The target is a YbjN domain-containing protein from Sphingomonadaceae: MKKRYFLLGLGLALGTLASSVQAKDDKPCGANMVCASDPNTIVAALQKAGYKAKLGKDGVGDPEIDSAASGYSFSIYFYDCVEHKQCAAIQFYVSFEADPQNTEAFANKWNTDKRFLRARVNDKKELVFDHDVSTIGGLNQTNFADLLEWMASALNDVRAYLNPKK

The starting binder is a 121-residue nanobody: QVQLQESGGGLVQAGGSLRLSCAASGRISSNYLMGWFRQAPGTEREFVAAISWSTGKTYYADSVKGRFTISIDKAKNTVYLQMNSLKPEDTAVYYCAAFENKHDVSGALYWGQGTQVTVSS

Computed backbone of the complex, before any changes:
Amino acid sequence: MKKRYFLLGLGLALGTLASSVQAKDDKPCGANMVCASDPNTIVAALQKAGYKAKLGKDGVGDPEIDSAASGYSFSIYFYDCVEHKQCAAIQFYVSFEADPQNTEAFANKWNTDKRFLRARVNDKKELVFDHDVSTIGGLNQTNFADLLEWMASALNDVRAYLNPKK
Amino acid sequence: QVQLQESGGGLVQAGGSLRLSCAASGRISSNYLMGWFRQAPGTEREFVAAISWSTGKTYYADSVKGRFTISIDKAKNTVYLQMNSLKPEDTAVYYCAAFENKHDVSGALYWGQGTQVTVSS
């Protein structure tokens, strides 16, 4: 019995497995919830809580909201987005121009003494404060309003920290 | 201190491809994005693509999405821009940049010198 080998002509499908970017938050925002996946829910929740909200885009085209509290302007940046949509997290962000007091030790004292906002000094000697929040599953209105009160309180602490009385 | 040097620019026919490289000297902080911008004569510098140094998350301008691919090689301290299906409107000086975060790309911490890309019809 002669054995024949069949060369299966496997056409060389050089299938580059294209890495598909999958959204962390791929579900619709629930009714009356606050979600990074629907920036308008954050705008509405800000306005309902008495804060201004201007929806725009950041430098790479992801959503951004500008707001203010406690006499400071601040931004809400969006993270874990897919093609500028389906974002899963937000970041509260405020920065201050370069100043000789903006040292790593100055920022570390804040981080030792305070909660919510983390502080750092960047390569331009700007002082940056930020806080990240996941919105996977949606935040309810009470939870989001409380986060805004934390932000307003933290910004009052920033003012006192930058302007100590002797 | 980071210094950025672009290479790989040149003249190419429409429909062709180029690969730009940007070599960084010095350490790139994990919180940085590396990116590409371009400027044609008489226009503002525009965002092309960016990649997070730590996570590899990519961002593209709508005008280049699906044609350009940004990537990094951490061992070589280098960022690449693979440009496919090139069009005459892609003609510009291409700049490499390092910036702290995605939301202030115009405030880049470091810029390269630029490399010319010319796409002929």

Residues are numbered sequentially along each chain, not by an antibody scheme. The site spans target strands bearing acidic Asp58 and Asp62 and aromatic Tyr77, Tyr79 and Tyr93, together with loops that include Gly59, Val60, Cys81, His84, Asp123 and Lys124. The nanobody engages it mainly through CDR3, supported by CDR1, CDR2 and the framework.

All structures and binding changes are computational predictions rather than observations. Each trial makes swaps in the reference, the best design so far, beginning with the starting nanobody.

## Trial 1: positions 32 and 108

Swapping Tyr32 to Phe in CDR1 and Ala108 to Pro in CDR3 is expected to reduce affinity sharply. No reliable bound structure emerges. Phenylalanine lacks the hydroxyl with which tyrosine can hydrogen-bond to target Asp123, and proline may distort CDR3 near target Lys124. Either could be responsible.

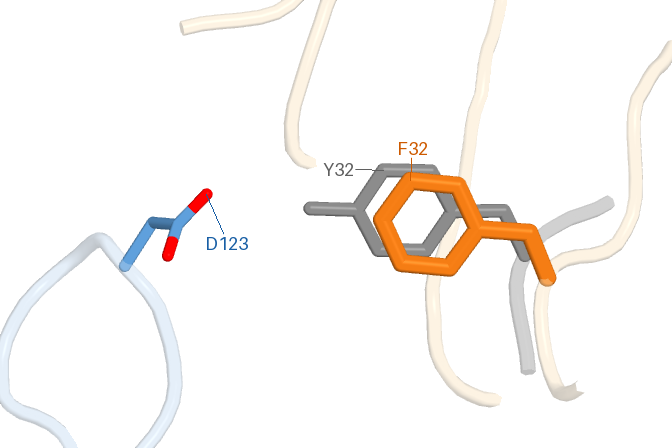
Tyr32 to Phe beside target Asp123, with the old side chain gray, the new one orange and the target blue. These views use one predicted model apiece and draw its polar contacts as dashes; a bond that most other predictions lack is treated as absent in the text.

## Trial 2: positions 29, 32 and 57

Ser29 to Asp and Tyr32 to Arg in CDR1, with Lys57 to Ser in CDR2, are expected to enhance affinity. Arg32 replaces the hydrogen bond to target Asp123 with a salt bridge. Position 57 loses its bond to the backbone of target Cys81, and Asp29 makes no consistent contact. Elsewhere, some packing is lost, while binder His103 gains hydrogen bonds to target Gly59 and Gln91. The new charge pair is a plausible cause, although it is not tested alone. All three swaps enter the reference.

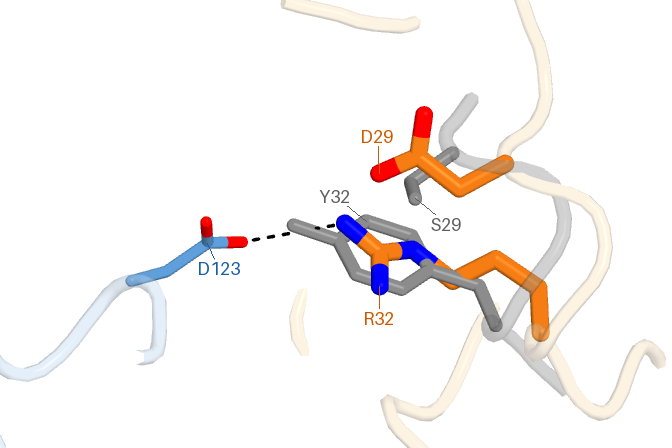
Tyr32 to Arg and Ser29 to Asp, with target Asp123.

## Trial 3: position 105

Val105 to Ile in CDR3 is expected to enhance affinity and is retained. Both side chains rest against target Gly59. Because glycine leaves its backbone exposed, the slightly larger isoleucine may cover that surface more fully.

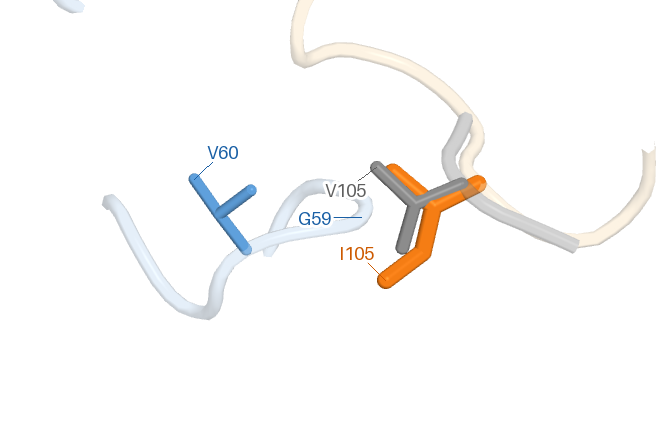
Val105 to Ile, with target Gly59 and Val60.

## Trial 4: positions 52 and 107

Together, Ser52 to Pro in CDR2 and Gly107 to Thr in CDR3 are expected to enhance affinity. Pro52 has no stable partner, and Thr107 only grazes target Lys124, which binder Leu109 no longer contacts. Binder Ser57 now bonds to the target Cys81 backbone, and binder Tyr59 settles against target Asp62. Both swaps restrict backbone freedom, so the benefit may lie in loop shape. Both carry forward.

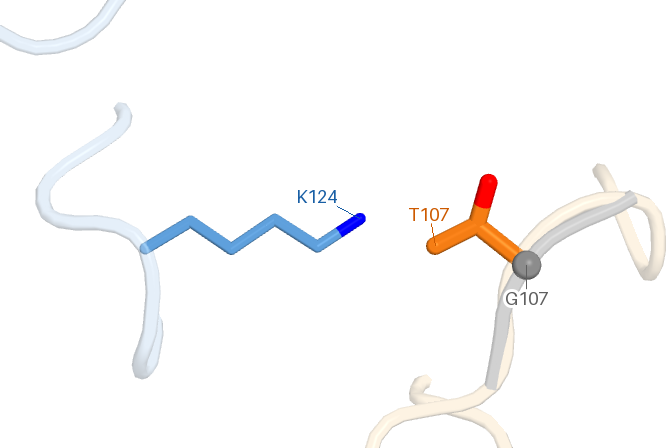
Gly107 to Thr, with target Lys124.

## Trial 5: positions 59, 105 and 109

Tyr59 to Asn in CDR2, with Ile105 to Arg and Leu109 to Ser in CDR3, is expected to reduce affinity. The new residues hydrogen-bond to target Val60, Gly59 and Asp123, respectively. However, the tyrosine's contacts with target Asp62 and His84 disappear, as does a salt bridge from binder Lys65 to target Glu83. The added polar bonds apparently do not offset these losses, and the reference stands.

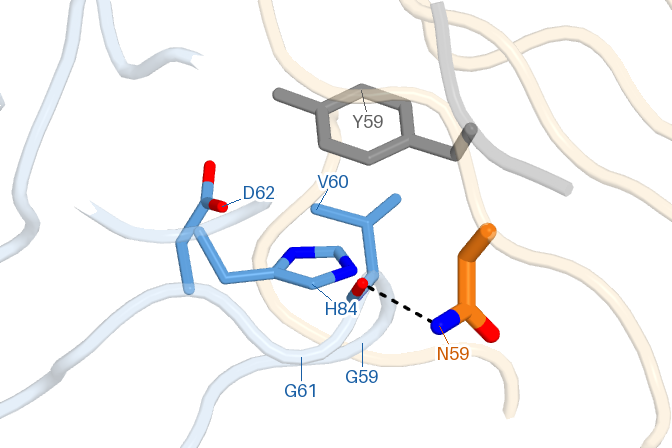
Tyr59 to Asn, with target Val60, Asp62 and His84.

## Trial 6: positions 57, 59 and 103

Combining Ser57 to Leu, Tyr59 to Arg and His103 to Trp is expected to reduce affinity greatly. The variant cannot be placed reliably on the target. In the reference, His103 lies against target Tyr77 and Tyr93 and hydrogen-bonds to target Tyr79 and Gln91. Tryptophan may be too bulky there, though the other swaps also replace interacting side chains.

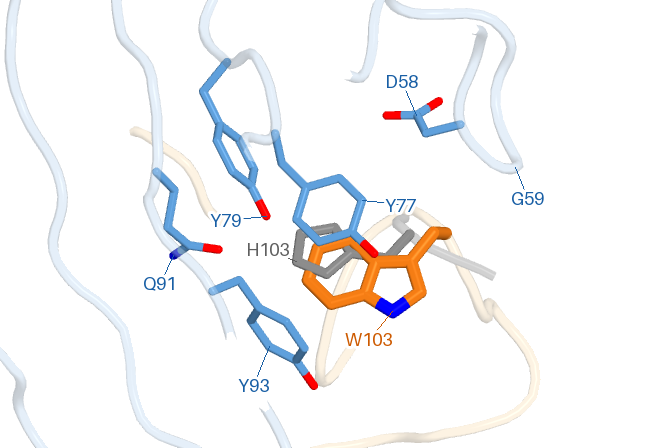
His103 to Trp, with target Tyr77, Tyr79, Gln91 and Tyr93.

## Trial 7: positions 101 and 102

With Asn101 to Tyr and Lys102 to Ser in CDR3, a large reduction in affinity is expected. The binding geometry becomes uncertain. Lys102 forms salt bridges with target Asp58 and Asp62 and lies along target Val60 and Tyr79. Short, neutral serine cannot reproduce this arrangement, but the tyrosine may also contribute to the loss.

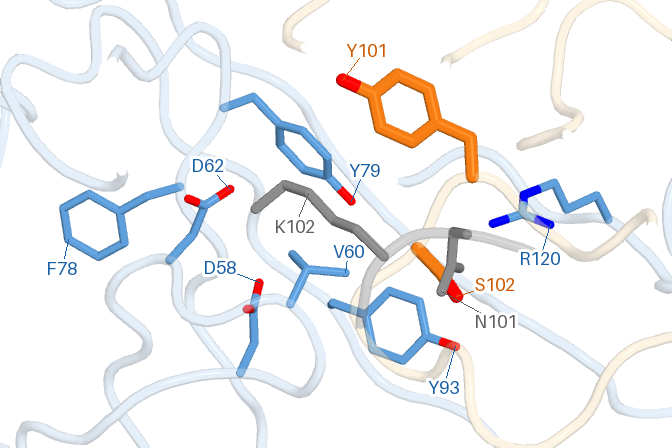
Lys102 to Ser and Asn101 to Tyr, with target Asp58, Asp62, Tyr79 and Tyr93.

## Trial 8: position 109

Leu109 to Asn is expected to leave affinity essentially unchanged. Packing against target Asp123 gives way to glancing contact with that residue and Lys124, suggesting that the leucine contributes little. The reference keeps Leu109.

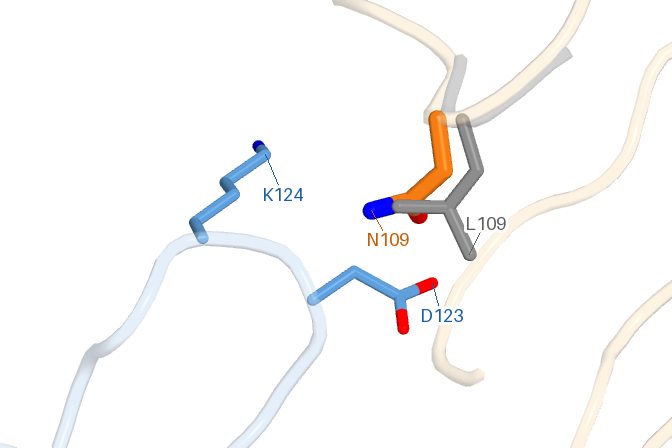
Leu109 to Asn, with target Asp123 and Lys124.

## Trial 9: position 104

Asp104 to Tyr in CDR3 is expected to reduce affinity and is discarded. Aspartate only brushes target Gly59, and tyrosine adds a similarly faint contact with target Tyr77. These contacts do not explain the loss.

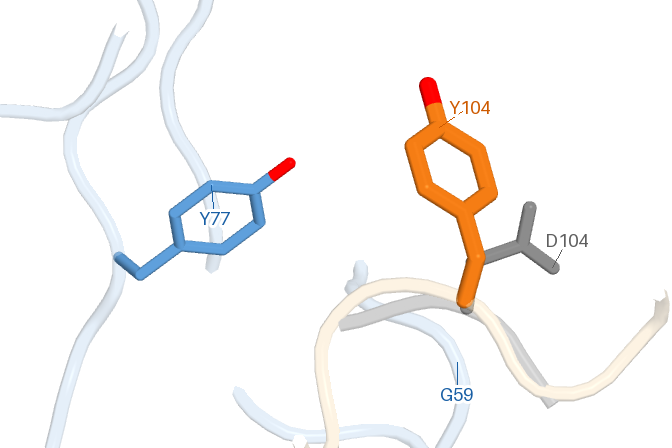
Asp104 to Tyr, with target Gly59 and Tyr77.

## Trial 10: position 101

Swapping Asn101 to Phe is expected to reduce affinity severely. No dependable complex is predicted, although the asparagine only skims target Tyr79, Tyr93 and Arg120. There may be too little room for an aromatic ring, which would also fit trial 7. That earlier loss therefore cannot be assigned to Lys102 alone.

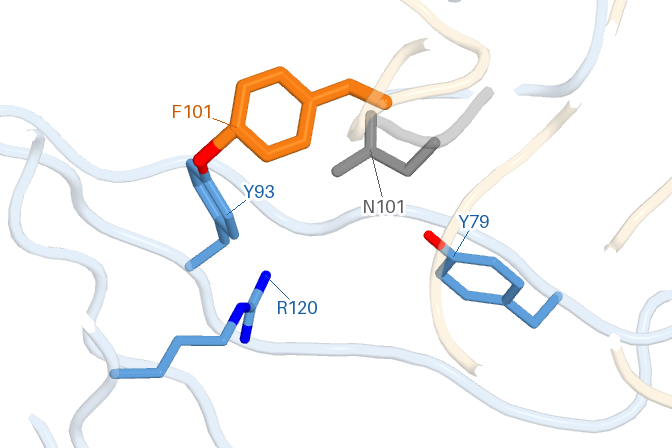
Asn101 to Phe, with target Tyr79, Tyr93 and Arg120.

## Trial 11: position 57

For Ser57 to Thr, no appreciable change in affinity is expected. Both residues carry a hydroxyl and hydrogen-bond to the backbone of target Cys81, so the extra methyl seems to matter little. Serine stays.

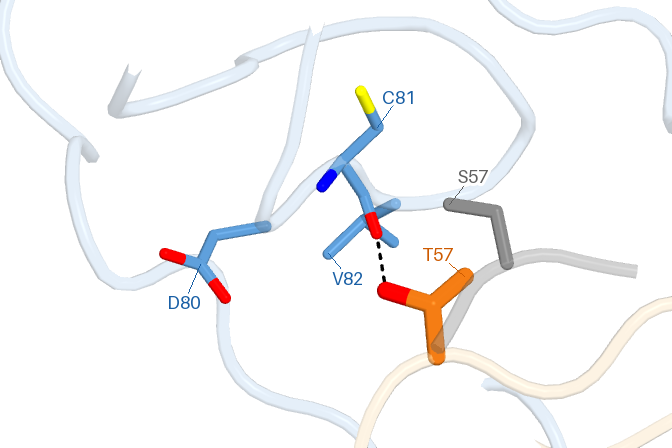
Ser57 to Thr, with target Asp80, Cys81 and Val82.

## Trial 12: position 103

His103 to Leu is expected to reduce affinity drastically. The variant has no well-defined binding mode. Leucine offers neither a flat ring for target Tyr77 and Tyr93 nor side-chain hydrogen bonds for target Tyr79 and Gln91. Taken with the tryptophan variant, this suggests a need for a compact, polar ring.

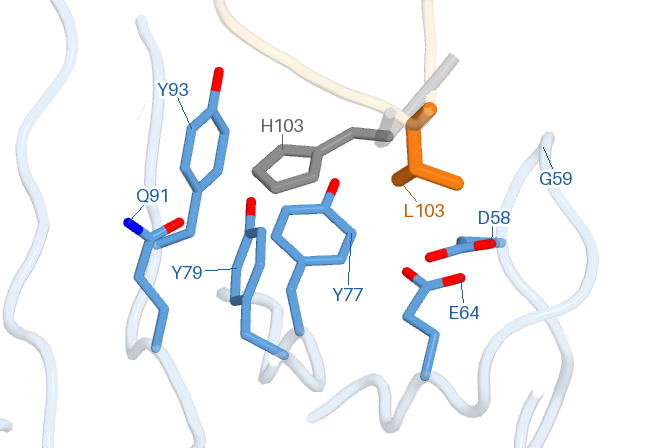
His103 to Leu, with target Tyr77, Tyr79, Gln91 and Tyr93.

## Trial 13: position 56

Gly56 to Arg in CDR2 is expected to enhance affinity, and it joins the reference. Where glycine had no stable partner, arginine lightly touches target Val21. Binder Leu33 and Leu109 gain packing against target Val60 and Lys124, respectively, while hydrogen bonds to target Gln91 and Asn122 are lost. A positive charge may suit this acidic site, but the contacts give no clear explanation.

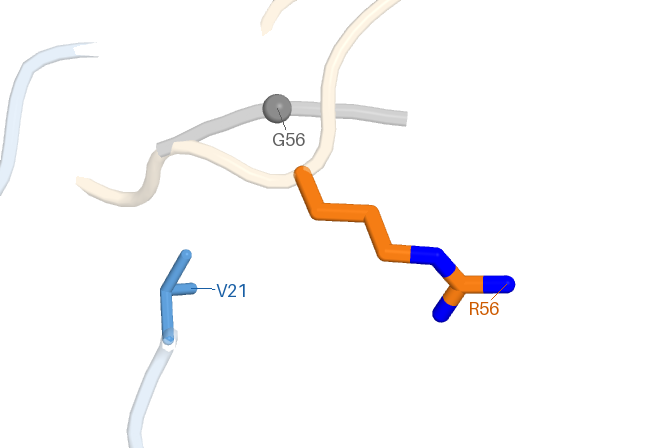
Gly56 to Arg, with target Val21.

## Trial 14: positions 33, 59 and 102

Leu33 to Phe in CDR1, Tyr59 to Leu and Lys102 to Ser are together expected to reduce affinity steeply. No trustworthy bound arrangement results. All three original residues contact target Val60, and the latter two also bond to target Asp62. The swaps probably dismantle this cluster, although their shares cannot be separated.

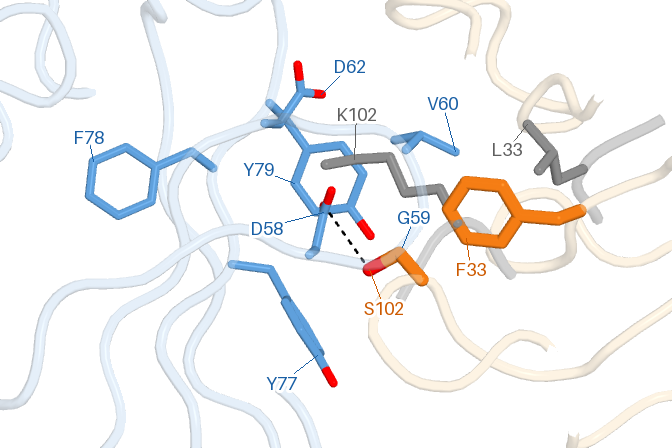
Lys102 to Ser and Leu33 to Phe, with target Asp58, Val60, Asp62 and Tyr79.

## Trial 15: positions 57, 58 and 105

From Ser57 to Lys and Thr58 to Lys in CDR2, plus Ile105 to Val, a large reduction in affinity is expected. The nanobody shifts on the target. Lys57 keeps the bond to target Cys81 and adds packing there and on Asp80, while position 58 loses a faint contact with target Val21. Valine still meets target Gly59 but reverses the favorable swap of trial 3, which may explain part of the loss.

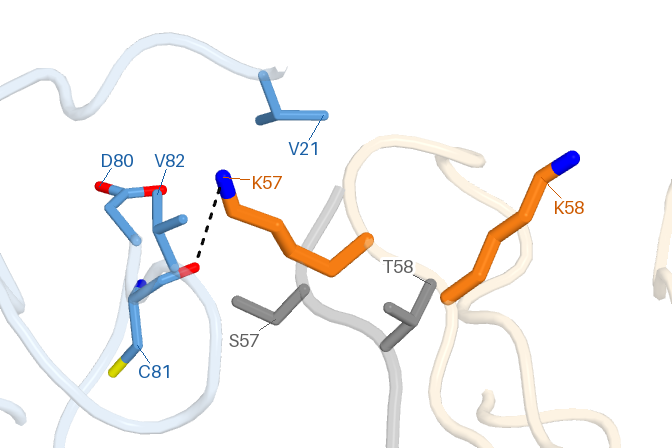
Ser57 to Lys and Thr58 to Lys, with target Val21, Asp80 and Cys81.

## Trial 16: position 59

Tyr59 to Val is expected to reduce affinity greatly. Valine retains contact with target Val60 but loses the packing against target Asp62 and His84 and the hydrogen bond to Asp62. Tyrosine's reach and hydroxyl appear important, consistent with the losses in variants carrying Asn, Arg or Leu here.

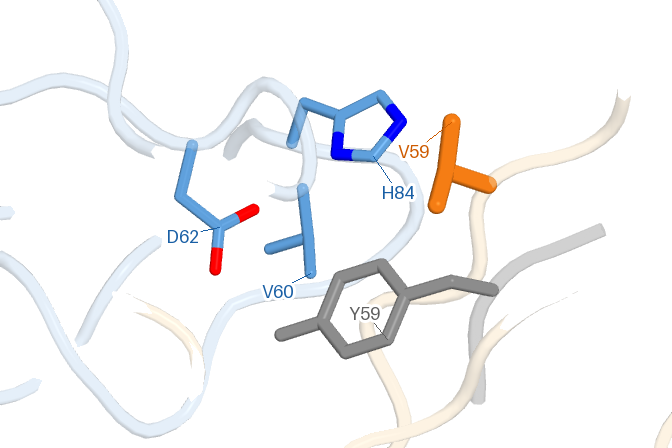
Tyr59 to Val, with target Val60, Asp62 and His84.

## Final design and target preferences

The best design is the reference established in trial 13: QVQLQESGGGLVQAGGSLRLSCAASGRIDSNRLMGWFRQAPGTEREFVAAIPWSTRSTYYADSVKGRFTISIDKAKNTVYLQMNSLKPEDTAVYYCAAFENKHDISTALYWGQGTQVTVSS

It carries Ser29 to Asp, Tyr32 to Arg, Ser52 to Pro, Gly56 to Arg, Lys57 to Ser, Val105 to Ile and Gly107 to Thr. Together these are expected to enhance affinity greatly over the start, and the interface is predicted with confidence.

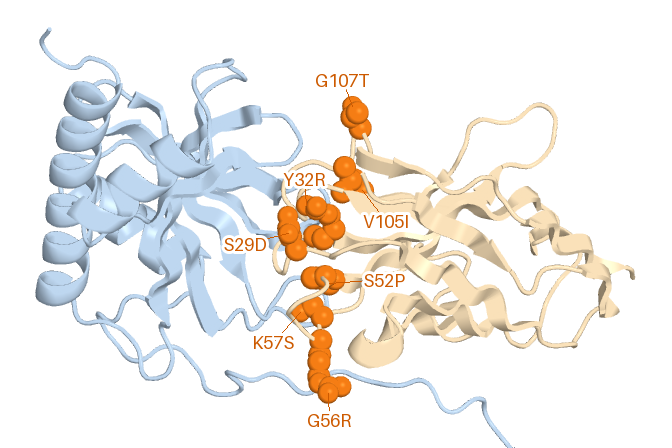
The final complex, with the target pale blue, the binder pale orange and side chains that differ from the start as orange spheres.

The predictions favor an interface built on three binder residues: a tyrosine at 59 spanning target Val60, Asp62 and His84, a histidine at 103 among the target's tyrosines, and a long, positive side chain at 102 between target Asp58 and Asp62. The case for Lys102 rests on its contacts and on combined swaps.

Around this core, they favor isoleucine over valine at binder position 105 and arginine over glycine at 56. Arg32, paired with target Asp123, is supported only as part of a group, as are Pro52 and Thr107. Binder position 57 accepts either serine or threonine, and 109 tolerates asparagine. The predictions disfavor aromatic rings at 101 and 104, replacement of Tyr59 or His103, and the combination of lysines at 57 and 58 with valine at 105.